Target, a bacterial winged helix-turn-helix transcriptional regulator: MKVKDNCWCNKQASEEILELESFLKIIADKNRLRIVCFLDKKGETCVCDIFKNLELSQNLTSHHLKKLRDAFLLDERKEGVFVFYSINRREFKKQEDLLRKIILNKK

Starting antibody Fv, numbered sequentially along each chain: VH: QVQLQESGAEVMKPGASVKISCKATGYTFTSNYIEWVKQRPGHGLEWIGEISPDNGKAYYNEKFKGKATFTADTSSNTAYMQLSSLTSEDSAVYYCARAYSLIDYWGQGTTLTVSS VL: DIELTQSPATLSVTPGDSVSLSCRASQSVDKKLHWYQQKSHESPRLLIKYAFLQSSGIPSRFSGSGSGTDFTLSINSVETEDFGMYFCQQGFSAPRTFGGGTKLEIK

A model of the two together, with the target as the first chain:
Amino acid sequence: MKVKDNCWCNKQASEEILELESFLKIIADKNRLRIVCFLDKKGETCVCDIFKNLELSQNLTSHHLKKLRDAFLLDERKEGVFVFYSINRREFKKQEDLLRKIILNKK
Amino acid sequence: QVQLQESGAEVMKPGASVKISCKATGYTFTSNYIEWVKQRPGHGLEWIGEISPDNGKAYYNEKFKGKATFTADTSSNTAYMQLSSLTSEDSAVYYCARAYSLIDYWGQGTTLTVSS
Amino acid sequence: DIELTQSPATLSVTPGDSVSLSCRASQSVDKKLHWYQQKSHESPRLLIKYAFLQSSGIPSRFSGSGSGTDFTLSINSVETEDFGMYFCQQGFSAPRTFGGGTKLEIK
Repeated sequence: MKVKDNCWCNKQASEEILELESFLKIIADKNRLRIVCFLDKKGETCVCDIFKNLELSQNLTSHHLKKLRDAFLLDERKEGVFVFYSINRREFKKQEDLLRKIILNKK
Repeated sequence: QVQLQESGAEVMKPGASVKISCKATGYTFTSNYIEWVKQRPGHGLEWIGEISPDNGKAYYNEKFKGKATFTADTSSNTAYMQLSSLTSEDSAVYYCARAYSLIDYWGQGTTLTVSS
Repeated sequence: DIELTQSPATLSVTPGDSVSLSCRASQSVDKKLHWYQQKSHESPRLLIKYAFLQSSGIPSRFSGSGSGTDFTLSINSVETEDFGMYFCQQGFSAPRTFGGGTKLEIK
């Protein structure tokens, strides 16, 4: 199997690299990574429980949740005055597949 | 070849509901989002939202929450958009489109006319 | 919502002319800015993805540039089949938004 002869990573830019770069920029923040990790483990969680468990201010937590939500990385559900977030697993799977294609050479 | 085939033109009365279908062929239906877009003269193109057919999760533009409802049937590779409580403002061409990371293929459009 | 402002609204040209179409975002969309062509009575067609990558089958006379907030679609030596509407669209932040369009018409 000679998959390295026409390595697309030699191209100045590719759709896959540009898409993955955008994702990595969004999650390259300690607090956004902590939020993602927390939601992955706990599942759908309201904003109040997120900032309490991570010991972040409400304003800082909301700022990071908005960045993740606007980047399509979280699903949002409103129930009255409460807002719940969960991982958009489809989008994270897409990014995992891109990473494995580029670096880990996954079939 | 990737193809998205929408249902035919509809003429509806105010207050009714309509369901537009979008049948996908030529690709793996569950590996891609289906996007819905509204086009009216003078209002350009408006993103209504998207659905992931593999789990049925939908993301709606806030402007269209309560107006549009998305479903997908993986056994027939068909996505649906229902528009409720129709008004004249809902008269438009409605596109379904395929997206992995961006919209790359569009259906032919469904013309909806809402008239009294 | 990220607003996309396209200019000019209408561009009247003679075939053979070279033209540039502008799309300005109200805030950074990085490189997640895409260009679509819509001819009369047709659905849109993808021309340029990620600001500068040509879609498959698109003539080389179409090119794109820009990042962040200012983007340009260039058409070298306009041909008669190029007349129609051109839309930019951002996929960086929910909700996805489109520009108001530029109409390219024969002078």

Every structure and every gain, loss or tie described here is computed rather than measured.

## VH L102K and VL F92V

Following VH L102K and VL F92V, how does binding compare with the starting design, the first baseline? It is predicted to be worse. VH K102 turns a slight contact with target E15 into a salt bridge, but the smaller VL V92 no longer grazes target S22, and VH S101 loses its hydrogen bond to target K94. The new bridge apparently does not cover the costs.

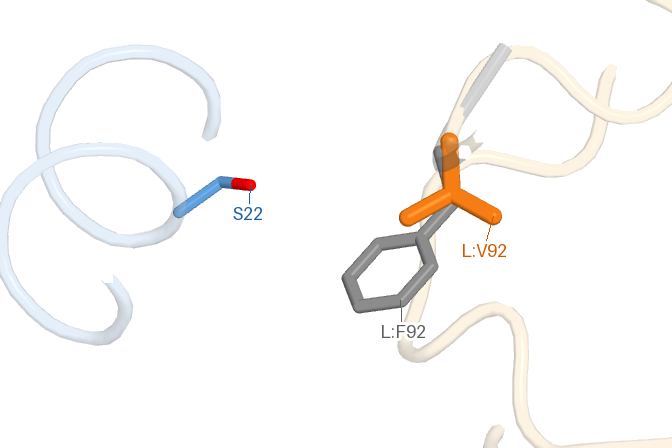
VL F92V near target S22, with the old side chain gray, the new one orange and the target blue. The close-ups each come from a single predicted structure, whose polar contacts are dashed; some don't hold up in repeat predictions, and the text doesn't count them.

## VL K32F and VL Q54R

Would VL K32F and VL Q54R strengthen the grip? No, the predicted grip is far weaker, with no reliable binding arrangement. VL K32 forms a salt bridge with target E19 and rests against target S22, whereas VL Q54 has no stable contact. Losing the lysine is the likelier cause.

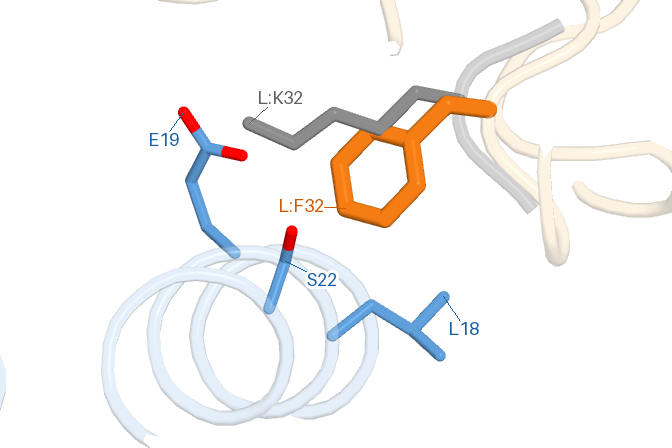
VL K32F beside target L18, E19 and S22.

## VH S31A and VL L53G

Imagine a variant differing only by VH S31A and VL L53G: how would its affinity compare? Predicted affinity is far lower, and its placement is uncertain. VH S31 only brushes target R90, but VL L53 lies against target S14, E15 and L18. Glycine removes that side chain and adds flexibility, which probably matters more.

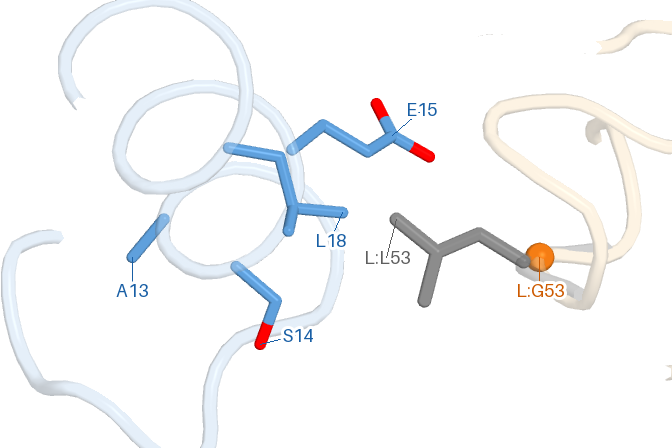
VL L53G beside target A13, S14, E15 and L18.

## VL K32D and VL Y50F

After VL K32D and VL Y50F, how does binding compare with the baseline? It is predicted to be far worse, and no dependable complex emerges. Both original residues engage target E19, through a salt bridge and a hydrogen bond respectively. The mutations remove both bonding groups, and the aspartate may also repel that glutamate.

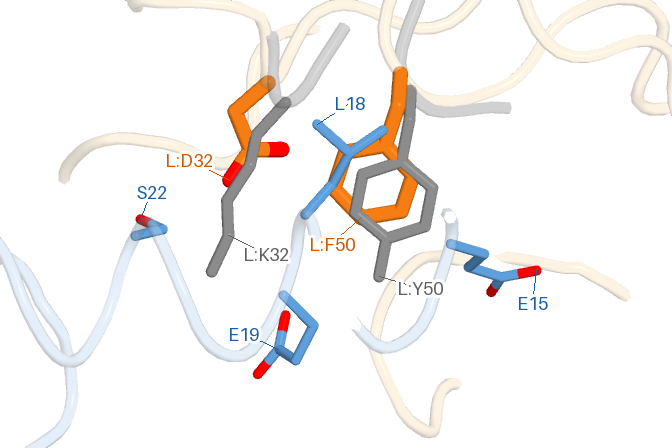
VL Y50F and VL K32D with target E15, L18, E19 and S22.

## VH S31D and VL K32F

Would VH S31D and VL K32F tighten binding? No, modelled binding is far weaker, with no settled orientation. An aspartate near target R90 looks complementary, yet it does not rescue the variant. Both variants carrying VL K32F fare badly, which points to the lost salt bridge with target E19.

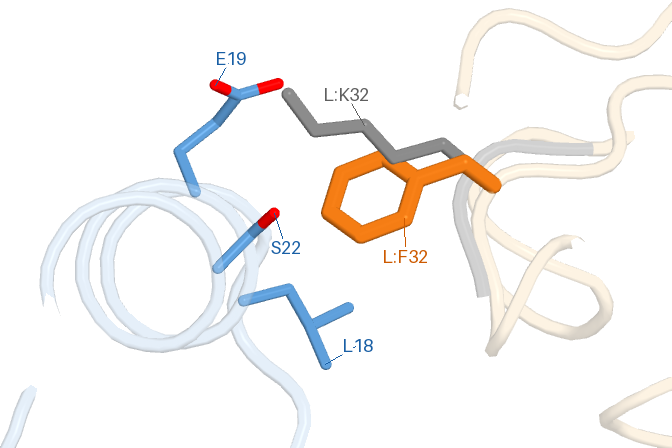
VL K32F with target L18, E19 and S22.

## VH E50K and VL Y50D

Suppose the baseline takes VH E50K and VL Y50D: what happens to affinity? It is predicted to fall. VH K50 sits closer against target F72, but VL D50 keeps only target L18, losing the tyrosine's contacts with target E15 and E19. An acid probably suits those glutamates poorly. Among other shifts, VH K57 loses its salt bridge to target D75.

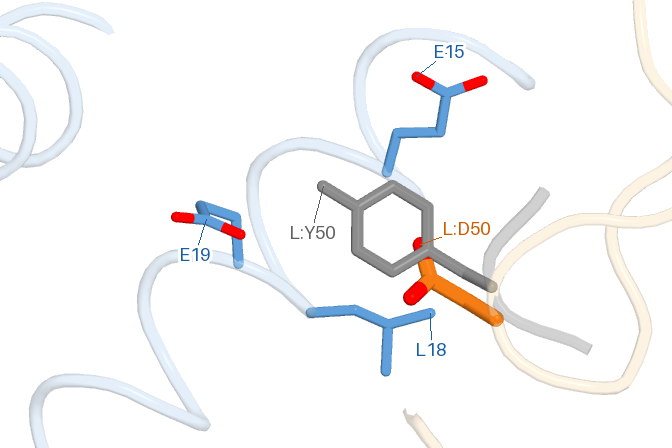
VL Y50D facing target E15, L18 and E19.

## VH D54F and VH Y100R

Following VH D54F and VH Y100R, how does the binder compare? It is expected to bind worse. VH R100 preserves the packing and backbone hydrogen bond with target K94. VH F54, however, replaces a salt bridge to target R90 with packing alone, and VH Y33 stops leaning on that arginine. The damage seems to lie around target R90.

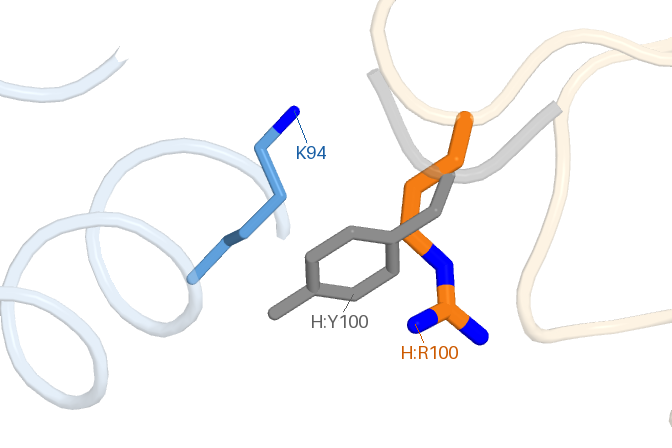
VH Y100R next to target K94.

## VH S31G and VL D30G

Would VH S31G and VL D30G strengthen the hold? No, predicted binding stays roughly where it was. VH G31 gains a backbone hydrogen bond to target R90, while VL G30 gives up the salt bridge to target K25. The two may cancel, and the starting design remains the baseline.

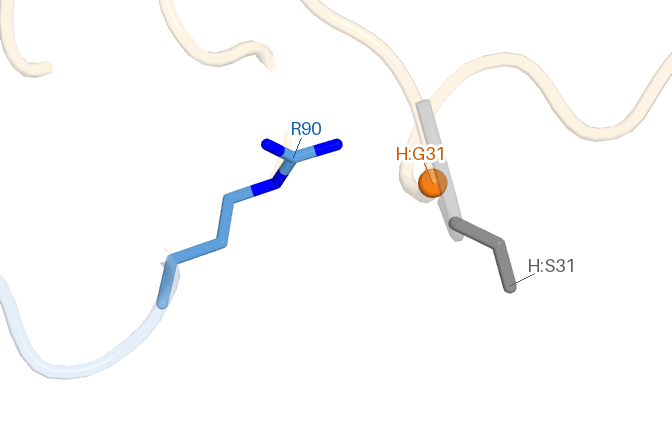
VH S31G next to target R90.

## VH T30Y and VH Y100E

Picture the baseline with VH T30Y and VH Y100E: how would affinity compare? Computed affinity is far lower, without a trustworthy structure. VH T30 only skims target R90, whereas VH Y100 lies along target K94. Glutamate matches that lysine's charge but may be a poor substitute for the ring's surface. The added bulk at VH 30 could also contribute.

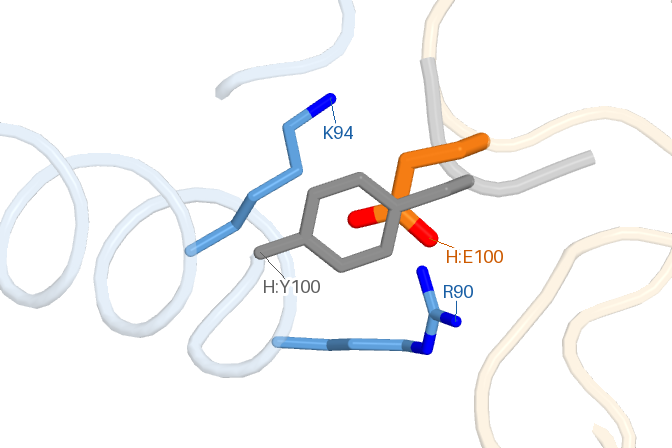
VH Y100E with target R90 and K94.

## VH Y33F and VL S93D

After VH Y33F and VL S93D, how does binding compare? It is predicted to be far worse, and the binder cannot be placed reliably. VH Y33F deletes the hydroxyl that bonds to target E91, while VL S93D puts an acid near target D70. Either could be responsible.

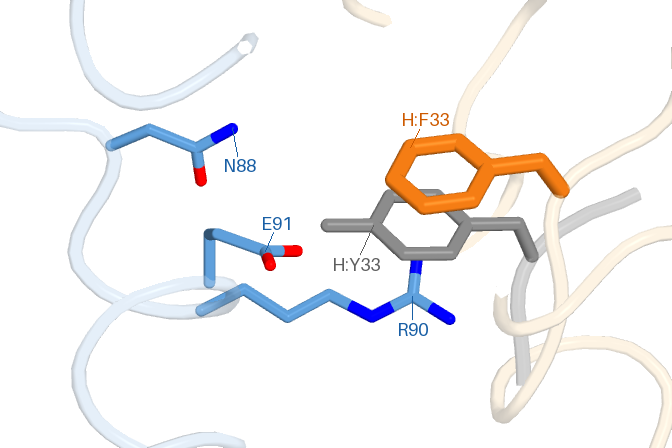
VH Y33F with target N88, R90 and E91.

## VH E50V and VH Y59K

Would VH E50V and VH Y59K strengthen the grip? Yes, predicted binding is stronger, and both mutations enter the baseline. VH K59 gives up the tyrosine's contacts with target R69, stays against target F72 and adds a salt bridge to target D75. VH V50 makes no stable contact, so the bridge is the likelier explanation, though the mutations are not tested separately.

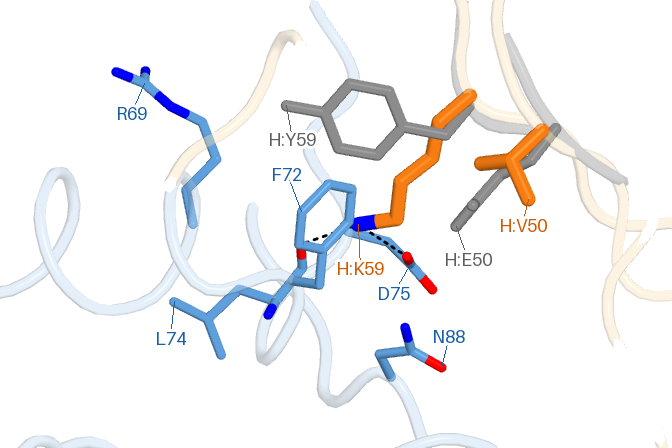
VH Y59K and VH E50V with target R69, F72, L74, D75 and N88.

## VH N55S and VH S101K

Imagine adding VH N55S and VH S101K to this baseline: how would affinity compare? It is predicted to be far lower. VH K101 gains a salt bridge to target E91, but VH Y100 loses its backbone hydrogen bond to target K94, and VL Y50 its packing against target E19. VH S55 also drops a faint contact with target R90. The long lysine may unsettle its neighbours.

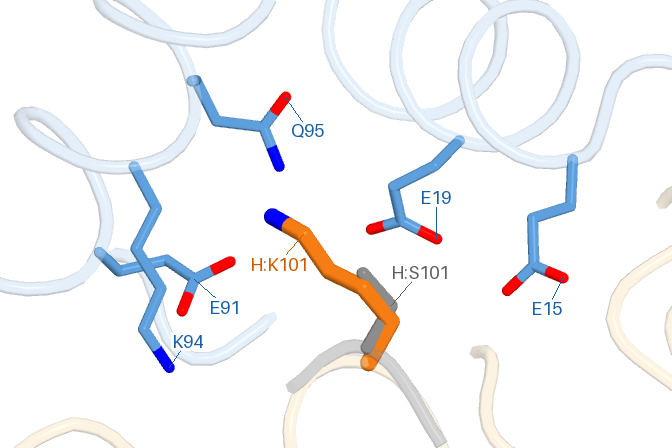
VH S101K among target E15, E19, E91, K94 and Q95.

## VL Y50F and VL A94M

Following VL Y50F and VL A94M, how does the binder compare? It is predicted to bind better and becomes the baseline. VL F50 loses the hydrogen bond to target E19 but still covers target E15, L18 and E19. VL M94 keeps alanine's contacts with target D70 and F72, perhaps burying more surface. Elsewhere, VH Y33 reaches target F72 and VH S101 hydrogen-bonds to target E15. The hydroxyl thus looks dispensable here, casting suspicion on VL K32D in the earlier pairing.

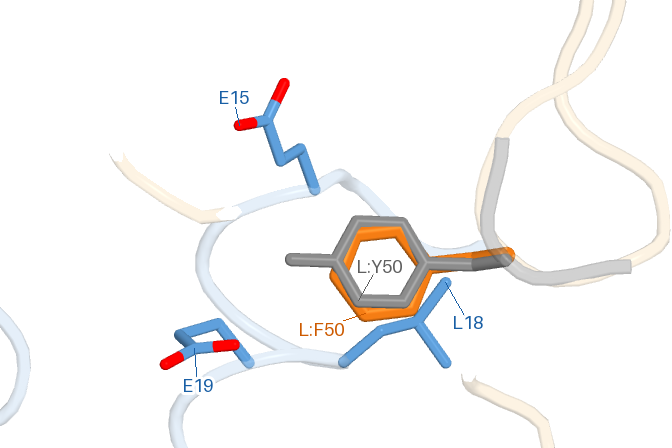
VL Y50F against target E15, L18 and E19.

## VH V50E and VL F92W

Would VH V50E and VL F92W tighten the hold? Yes, modelled binding strengthens, and both are carried forward. VL F92 only grazes target D70 and A71, whereas the larger tryptophan settles against target S22 and I26. The restored VH E50 touches target F72, as the baseline's valine now does. VH W47 also meets target F72, and VL M94 reaches target R69. This packing plausibly outweighs VH K57 losing its bridge to target D75 and VH K65 approaching the like-charged target K78.

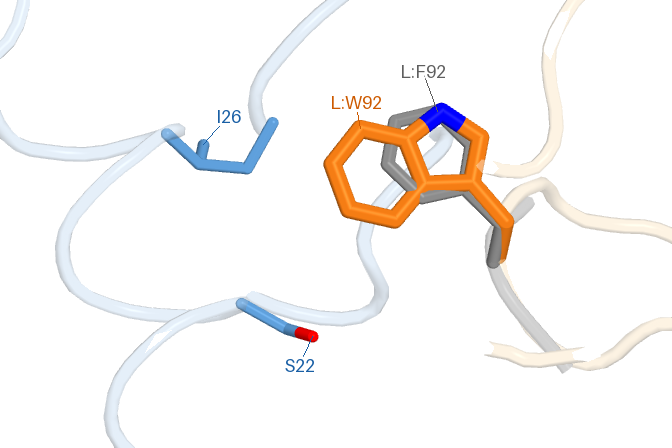
VL F92W with target S22 and I26.

## VH Y100L and VL F50D

Consider a variant differing only by VH Y100L and VL F50D: how would affinity compare? Expected affinity is far lower, with no convincing bound structure. Two rings disappear, one from target K94 and one from target E15, L18 and E19. Lost packing and repulsion between acids are both plausible causes.

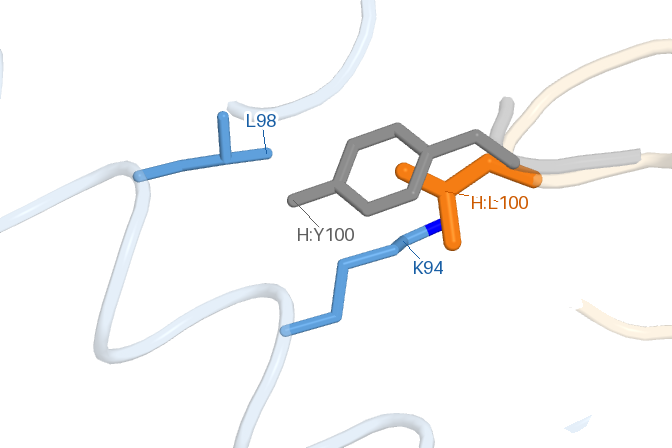
VH Y100L, overlaid on the baseline's pose, with target K94 and L98.

## VH Y100Q and VL F50M

After VH Y100Q and VL F50M, how does binding compare? It is predicted to be far worse, despite new bonds elsewhere to target R90 and D75. VH Q100 retains the contacts with target K94, but VL M50 holds only target L18, and VH S101 loses its packing against target E15. A flexible chain seems to cover this helix less well than a ring, though the VH mutation may share the blame.

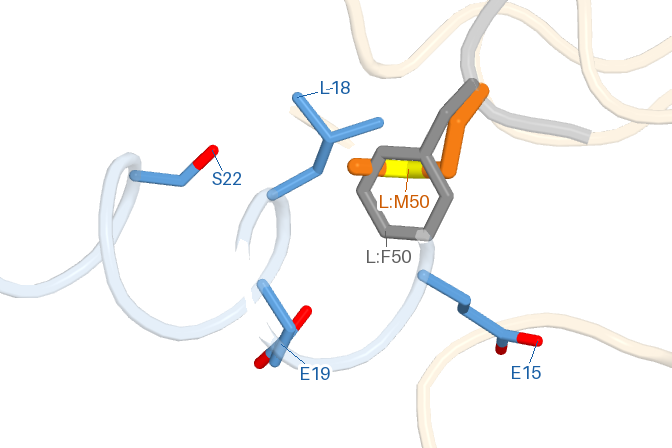
VL F50M with target E15, L18, E19 and S22.

## What this target wants

The best design carries VH Y59K with VL Y50F, F92W and A94M, and is predicted to bind far better than the start: VH: QVQLQESGAEVMKPGASVKISCKATGYTFTSNYIEWVKQRPGHGLEWIGEISPDNGKAKYNEKFKGKATFTADTSSNTAYMQLSSLTSEDSAVYYCARAYSLIDYWGQGTTLTVSS VL: DIELTQSPATLSVTPGDSVSLSCRASQSVDKKLHWYQQKSHESPRLLIKFAFLQSSGIPSRFSGSGSGTDFTLSINSVETEDFGMYFCQQGWSMPRTFGGGTKLEIK

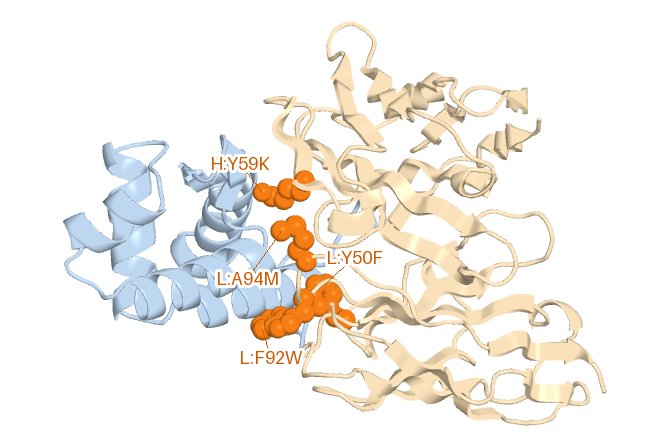
The final complex, with the target pale blue, the binder pale orange and side chains that differ from the start as orange spheres.

Because mutations come in pairs, preferences at single positions are inferences. Along the target helix from E15 to I26, the predictions favor an aromatic ring at VL 50, leucine at VL 53 and tryptophan at VL 92, with VL K32 pairing with target E19. Around target D70 and F72 they favor methionine at VL 94, and lysine at VH 59 to reach target D75. At target R90, E91 and K94, they favor keeping the acid of VH D54, the hydroxyl of VH Y33 and the ring of VH Y100, beside a small VH S101.

The predictions argue against acids at VL 32 or VL 50, stripping away packing side chains, and lysine at VH 101 or VH 102, where a new salt bridge comes with the loss of existing contacts.